Mutations in a minibinder against a DUF6933 domain-containing protein

The target is a DUF6933 domain-containing protein from Vibrionaceae.

Target sequence: MYQLRCTKKVQDAFGLKPSDLAEAQDENFVIGNWYVNLFTVERRKCLVFMEEQTLMSFVLIGLRKEHIKDIGVIFKKGVLQLLELEGFPDDIIAAFERAPEKVLFTKTESRKLLGNMTDVLNGYEHYIYCDGGLQNCDLSDVTLRVNRTPQRNLGWDYPIDALNKLLGSAT

Starting binder sequence: MLDASDLLKDPVVKEAFERFQKATGRKPKKGGDNSYLIPLFLLWLKKLDKEKAEKIYEKYVKDDPALIFNIFGR

Folding the sequences together gives this model.
């Protein structure tokens, strides 16, 4: 089961009440635990999703409160798009296609990971801006570049290299 | 939410998607929901035939909240 560790901004934007939040659970699914934060680009609300172990990330643009009921399906499709963009083998992608779509919402638990997610978020904002805004940027290229940024919390490895090691693929 | 099987029943989309697969080597998985390939297909098609890519996007894709790509800045 996926866990979405939502910042207060995300909780507020989606109307998540304390009764909607579960206690964080450890180690129940490979790349199953993601930090989620809210930011704005060109007056559009965006979500950044950052995987807890590898720091792999993607963004969704223009999500609204009405989408929260389908967030499990939406998030899962985001993960599948990221894996396909990165060129993972079909059998690996098929395994994630079979994953349950139900998610648990939790609070964020780590100041270190919150700080890391803020740095990742700022990377998306920067590359989108430098590439000419949402109208002109190629978000697939932006996403590839963010996931090829050295991360201190990975010993200056790239998130994509950490993901490949975790899933048993070499690049 | 986008269903790749419905979109690929359109012969205009199917023809363009087959060209995408040939050009990129990306293949739909048998027995799976291959909707995750559609954004990459549209980004590829936009570079070659923006008007066709935009028509397909507006008809089938624009309302899908699950896109990690901002294909037409919308």
């Amino acid at each position: 089961m996926y866990q979405l560790r939502c910042t207060k901004k995300v909780q507020d934007a989606f109307g998540l009440k304390p009764s909607d939040l579960a206690e964080a659970q450890d180690e129940n699914f490979v790349i199953g635990n993601w930090y989620v934060n809210l930011f704005t680009v060109e007056r559009r609300k965006c979500l950044v999703f950052m995987e807890e172990q590898t720091l792999m990330s993607f963004v969704l643009i223009g999500l609204r409160k009405e989408h929260i009921k389908d967030i499990g399906v939406i998030f899962k499709k985001g993960v599948l798009q990221l894996l396909e963009l990165e060129g993972f083998p079909d059998d690996i992608i098929a395994a994630f296609e079979r994953a349950p779509e139900k998610v648990l919402f939790t609070k964020t638990e780590s100041r270190k990971l919150l700080g890391n997610m803020t740095d990742v978020l700022n990377g998306y904002e920067h590359y989108i801006y430098c590439d000419g805004g949402l109208q002109n940027c190629d978000l697939s290229d932006v996403t590839l570049r963010v996931n090829r940024t050295p991360q201190r919390n990975l010993g200056w490895d790239y998130p994509i290299d950490a993901l490949n090691k975790l899933l048993g693929s070499a690049t | 939410m986008l269903d790749a099987s419905d979109l690929l029943k359109d012969p205009v989309v199917k023809e363009a998607f087959e060209r995408f697969q040939k050009a990129t080597g990306r293949k739909p998985k048998k027995g799976g929901d291959n909707s995750y390939l559609i954004p990459l297909f549209l980004l590829w098609l936009k570079k070659l035939d923006k008007e066709k890519a935009e028509k397909i996007y507006e008809k089938y894709v624009k309302d899908d909240p699950a896109l990690i790509f901002n294909i037409f800045g919308r």

All structures and binding outcomes described here come from a predictive model, and none has been measured.

1. Pro39→Thr gives a poorer predicted binder than the starting design. Pro39 lies in the binder's third helix and only grazes the target's Gln81, yet with threonine there the model cannot place the binder with confidence. So marginal a contact does not explain the result. Proline restricts the backbone, and its role here may be to shape the helix. The mutation is dropped.

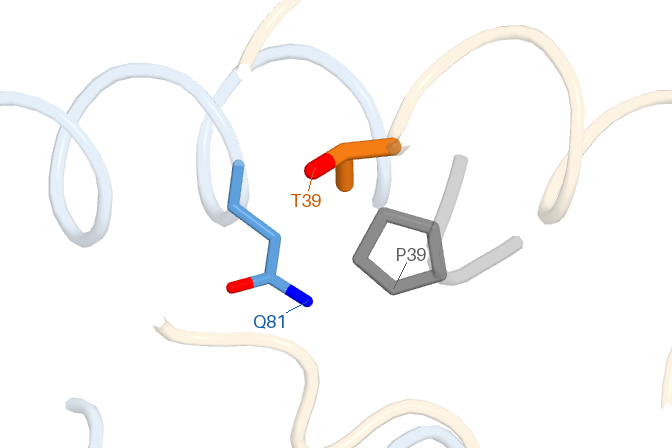
Pro39→Thr is shown beside the target's Gln81, with the old side chain in gray, the new one in orange and the target's residues in blue. Each close-up shows one of several predicted models, with close polar atoms joined by dashes; the text counts only contacts that most of the models share.

2. Lys29→Arg leaves predicted binding about the same. From a binder loop, Lys29 rests against the target's Asp90, Ile93 and Ala94. Arginine still lies against Asp90 and Ile93, leaves Ala94 and forms a salt bridge with the target's Glu97. Either long, positive side chain appears to suit this acidic patch, and the added ion pair brings no clear benefit. Lysine stays.

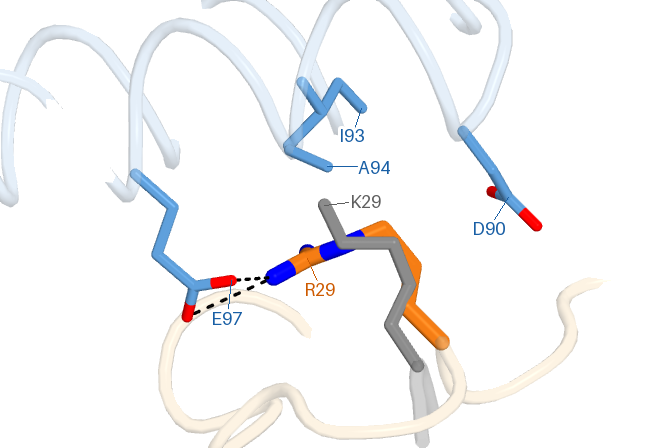
Lys29→Arg is shown with the target's Asp90, Ile93, Ala94 and Glu97.

3. Gly73→Asn is predicted to bind about as well as the starting design. Gly73, in the binder's C-terminal loop, brushes the target's Leu134 and Gln135, while asparagine settles against Gln135. There seems to be room for a side chain here but little reward for this one, and it is not kept.

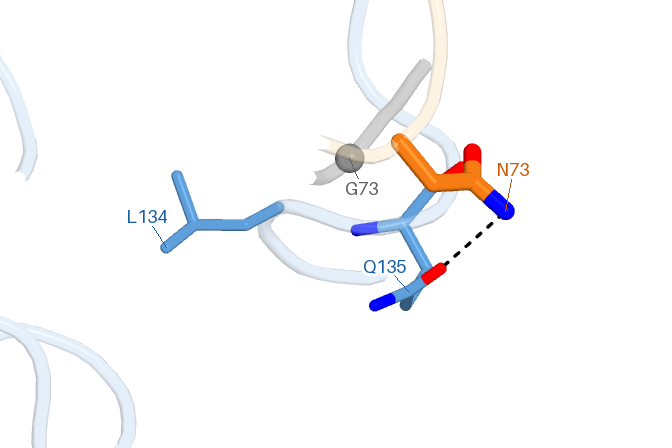
Gly73→Asn is shown with the target's Leu134 and Gln135.

4. Asn70→Val makes no clear difference to predicted binding. In the same binder loop, Asn70 hydrogen-bonds to the backbone of the target's Leu134 and touches Leu139. Valine has no polar side-chain group and holds no consistent contact with the target. Elsewhere, the binder's Met1 and Leu2 lose their contacts with the target's Lys77, and its Ile68 loses a backbone hydrogen bond to the target's Gln81. In exchange, binder Pro39 presses against Gln81 and binder Lys47 forms a salt bridge with the target's Asp138. These gains may offset the losses. Asparagine is retained.

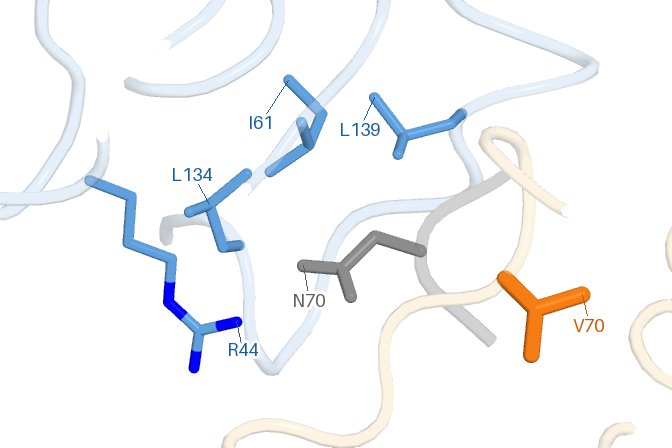
Asn70→Val is shown with the target's Arg44, Ile61, Leu134 and Leu139.

5. Pro65→Val is predicted to diminish binding. Pro65 sits in a binder loop and lies against the target's His67 and Ile74. With valine, no reliable arrangement of the complex emerges. Valine is nonpolar and similar in size, which suggests that the shape of the proline ring, or its hold on the loop backbone, matters more than hydrophobicity alone. The starting design remains the best design so far.

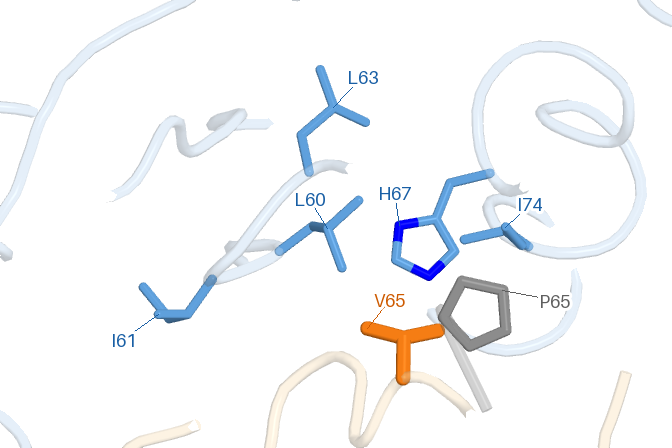
Pro65→Val is shown with the target's Leu60, Ile61, Leu63, His67 and Ile74.

6. Ile68→Val is about as likely to bind as the starting design, by the model. Ile68, a binder loop residue, nestles among the target's Phe58, Leu60, Gly78, Gln81 and Leu82, and its backbone hydrogen-bonds to Gln81. The shorter valine leaves this largely nonpolar site and only skims the target's Ile61. Binder Met1 and Leu2 again let go of the target's Lys77, and binder Ala66 loses its hydrogen bond to Gln81. Meanwhile, the binder's Lys46 bonds to the backbone of the target's Gln135, its Lys47 pairs with the target's Asp138, and its Gly73 backbone bonds to the target's Arg44. Filling the nonpolar site from position 68 thus appears dispensable when other contacts form. Valine is not adopted.

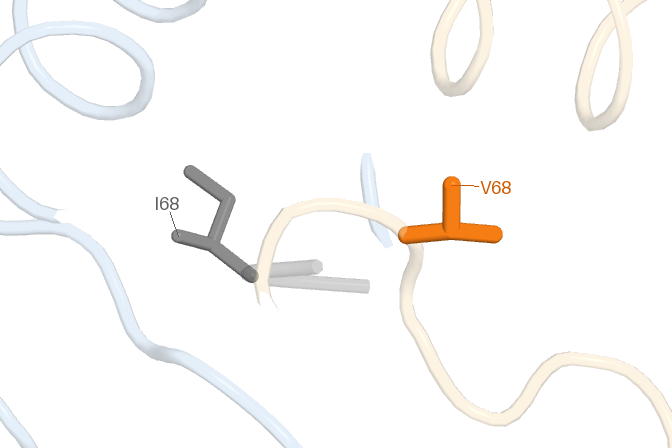
Ile68→Val is shown with the old binder laid onto the new pose and no target residue close enough to be drawn.

7. Arg26→Lys has little effect on predicted binding. From a binder loop, Arg26 forms a salt bridge with the target's Glu84 and a hydrogen bond to that residue's backbone. Lysine preserves the salt bridge without the hydrogen bond, and binder Tyr36 slips off the target's Gln81. The extra bond made by arginine seems to add little. The mutation is set aside.

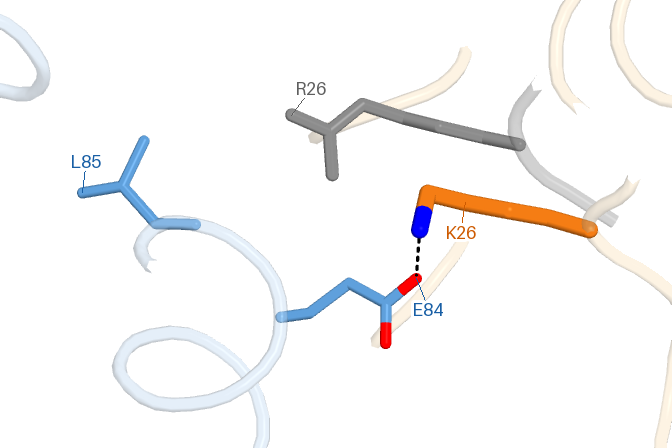
Arg26→Lys is shown with the target's Glu84 and Leu85.

8. Asp33→Asn is neither a better nor a poorer predicted binder. This binder loop position hydrogen-bonds to the target's Glu97 through its backbone, and does so with either residue. Removing a negative charge near a glutamate might be expected to help, but the contact is made by the main chain, which may be why the exchange goes unnoticed. Aspartate stays.

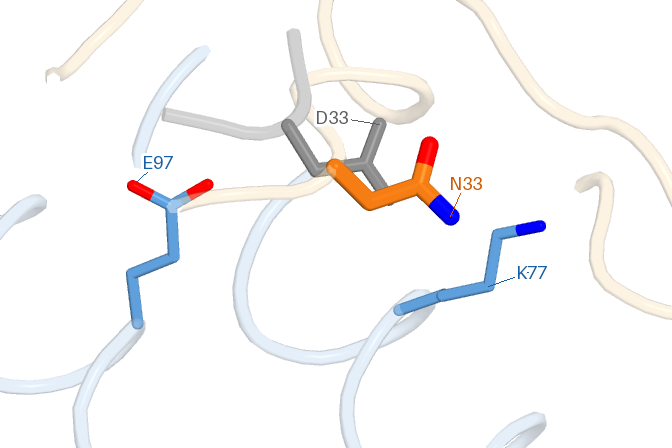
Asp33→Asn is shown with the target's Lys77 and Glu97.

9. Pro39→Tyr is predicted to bind worse than the starting design. The proline's faint contact with the target's Gln81 gives way to a complex that the model cannot settle on. A small polar residue and a large aromatic one have now had the same effect at this helical position, pointing to the loss of proline as a likelier cause than the bulk of its replacement. Pro39 is kept.

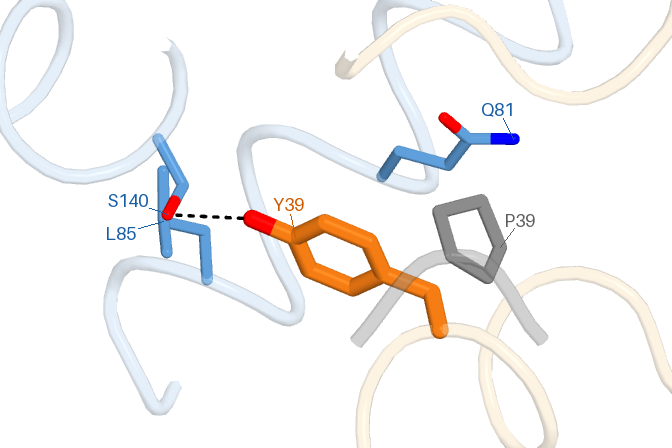
Pro39→Tyr is shown with the target's Gln81, Leu85 and Ser140.

10. Leu2→Tyr leaves the likelihood of binding roughly unchanged, by the model. Leu2, in the binder's N-terminal loop, makes a backbone hydrogen bond to the target's Lys77, whereas tyrosine only just reaches that lysine. Binder Phe69 also loses contact with the target's Gln81. As in variants 4 and 6, loosening the N-terminus carries no evident net cost, suggesting that it is peripheral to the interface. Tyrosine is not carried forward.

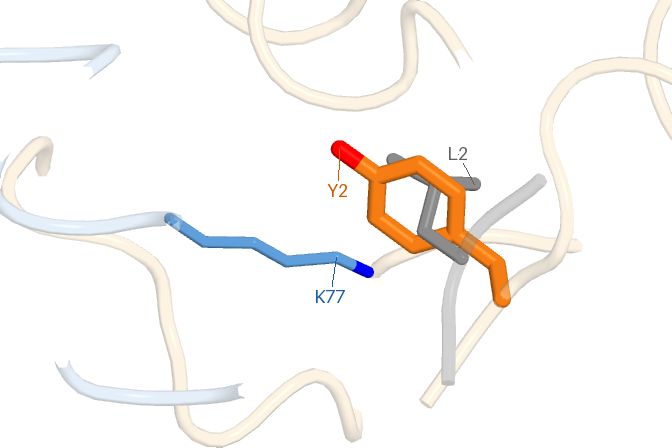
Leu2→Tyr is shown with the target's Lys77.

11. Pro65→Met is predicted to bind more weakly. Proline fits against the target's His67 and Ile74, but the methionine variant has no dependable placement on the target. Neither branched valine nor flexible methionine stands in for it, consistent with a need for proline's ring or backbone geometry in this loop. The mutation is discarded.

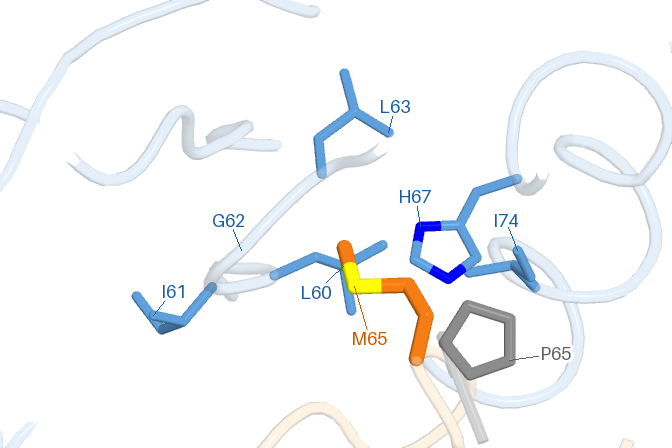
Pro65→Met is shown with the target's Leu60, Ile61, Gly62, Leu63, His67 and Ile74.

12. Gly73→Gln yields much the same predicted binding as the starting design. Where glycine hardly meets the target's Leu134 and Gln135, glutamine lies against them and hydrogen-bonds to the Leu134 backbone. Binder Tyr36, however, loses contact with the target's Gln81. As with asparagine, closer contact at this end of the binder brings no overall gain, and the starting design is still the best design so far.

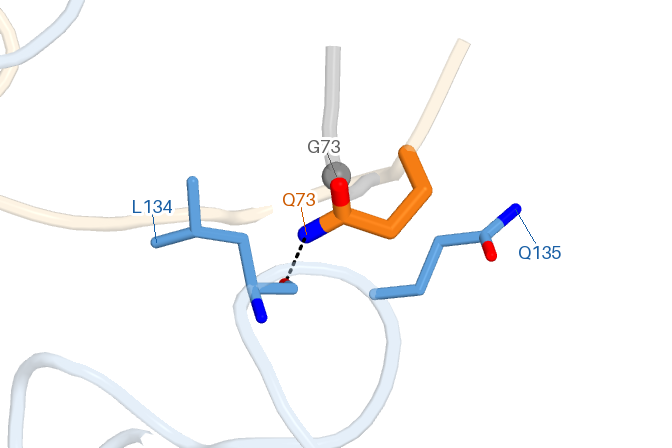
Gly73→Gln is shown with the target's Leu134 and Gln135.

13. Ile68→Arg is predicted to bind better than the starting design. The binder shifts on the target, and position 68 leaves the nonpolar site around the target's Phe58, Leu60 and Leu82. Arginine instead hydrogen-bonds to the backbone of the target's Gly62 and lies against His67, although this brings it near the like charge of the target's Arg64. In the binder's third helix, Leu43 now meets the target's Asp138, and Lys46 bonds to the backbone of the target's Leu134 and Gln135. Binder Met1, Leu2 and Pro65 lose contact with the target's Ile74, Lys77 and His67, respectively. Since valine also vacates the site without improving the prediction, the gain may come from the particular placement that arginine encourages. This variant becomes the best design so far.

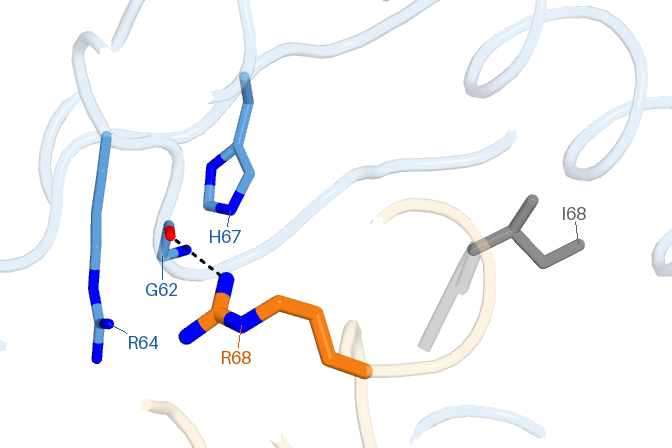
Ile68→Arg is shown with the target's Gly62, Arg64 and His67, with the old binder laid onto the new pose.

14. Leu40→Arg, added to the Arg68 design, is predicted to diminish binding sharply. In that design Leu40, in the binder's third helix, sits against the target's Leu85. Arginine leaves the model without a credible complex. A long, charged side chain is probably hard to accommodate in a contact between leucines, even with the target's acidic Glu84 nearby. Leucine is retained.

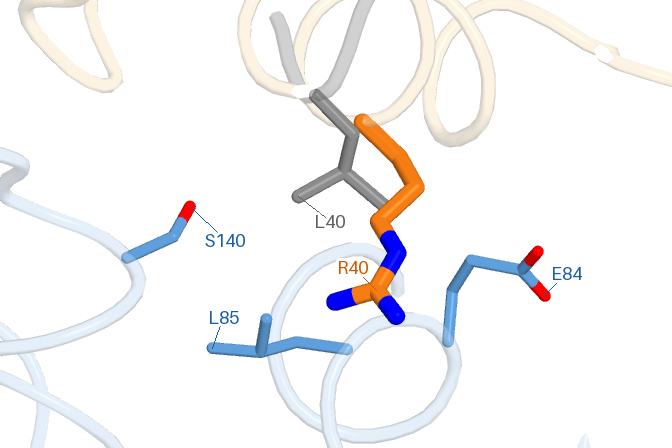
Leu40→Arg is shown with the target's Glu84, Leu85 and Ser140.

15. Lys47→Ala is a far poorer predicted binder than the best design so far. Further along the same binder helix, Lys47 lies against the target's Asp138 and forms salt bridges with Asp138 and Asp141. Alanine has neither the reach nor the charge to do this, and the binder's position becomes uncertain. The lysine appears to anchor the helix to this acidic patch, and it stays.

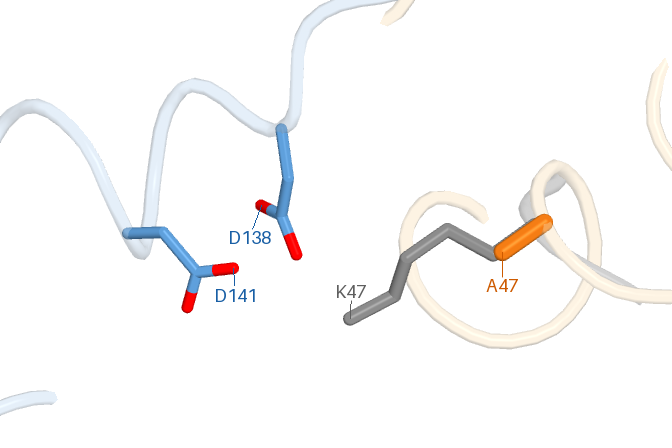
Lys47→Ala is shown with the target's Asp138 and Asp141, with the variant laid onto the earlier design's pose.

16. Arg26→Phe is predicted to bind much more tightly than the best design so far. The salt bridge and hydrogen bond to the target's Glu84 give way to an aromatic ring resting against that residue. The binder's Lys27 gains a salt bridge with the target's Asp90, its Tyr36 hydrogen-bonds to Glu84, and its Leu40 meets the target's Gln81. Against these gains, binder Leu43 leaves the target's Asp138, Lys47 loses its bridge to the target's Asp141, and Arg68 loses its bond to the target's Gly62. Phenylalanine may cover the nonpolar part of Glu84 while freeing its carboxylate for other partners, an option that lysine, which keeps the ion pair, does not offer. The mutation is kept.

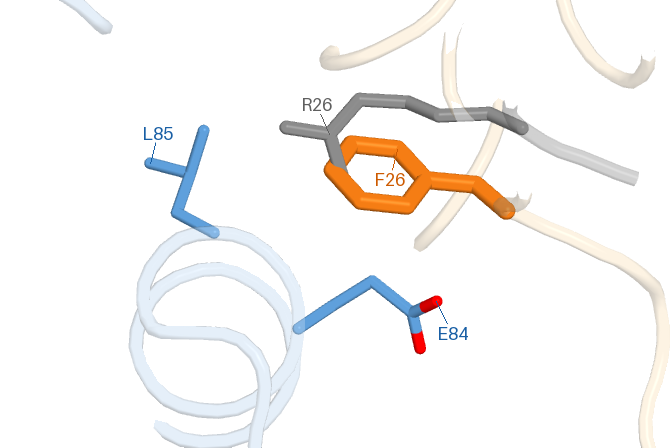
Arg26→Phe is shown with the target's Glu84 and Leu85.

The best design overall carries Arg26→Phe + Ile68→Arg. It is a far better predicted binder than the starting design, and its interface is modelled with confidence.

Final binder sequence: MLDASDLLKDPVVKEAFERFQKATGFKPKKGGDNSYLIPLFLLWLKKLDKEKAEKIYEKYVKDDPALRFNIFGR

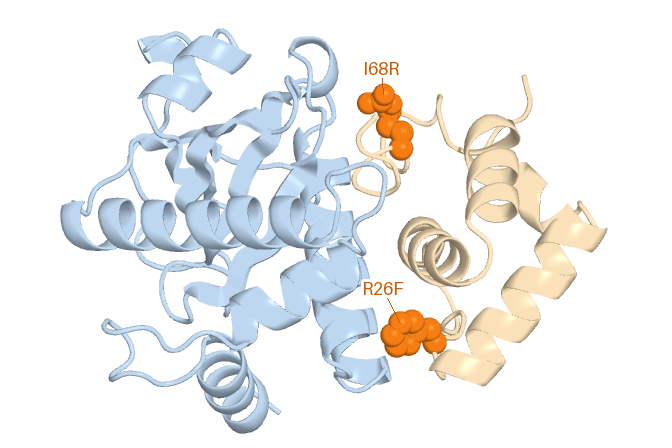
The whole final complex is shown with the target in pale blue, the binder in pale orange and the side chains that differ from the start as orange spheres.

The predictions favor a binder that covers the target helix bearing Lys77, Leu80, Gln81 and Glu84 with aromatic and nonpolar side chains, supplied here by Phe26, Tyr36, Leu37, Pro39 and Leu40. Around this patch they favor complementary charges: binder Lys47 against the target's Asp138, binder Lys27 and Lys29 against the target's Asp90, and binder Asp33 against the target's Lys77. Polar binder residues also engage exposed target backbone, Lys46 at Gln135 and Cys137, and Asn70 at Val59 and Ile61, while binder Phe69 lies among the target's Leu60, Leu63, His67 and Ile74. Several of these residues are never mutated, so their importance is inferred from the modelled structure alone.

At binder position 26 the model prefers phenylalanine to arginine, despite the lost salt bridge. At position 68 it prefers arginine, probably for its effect on the binder's placement, since in the final complex its only notable neighbor is the target's like-charged Arg64. The substitutions tried at binder positions 2, 29, 33, 70 and 73 make little difference in the starting design. The predictions argue against putting a positive charge at position 40, removing the long, charged side chain at position 47, and replacing Pro39 or Pro65, although the prolines are tested only before the binder shifts.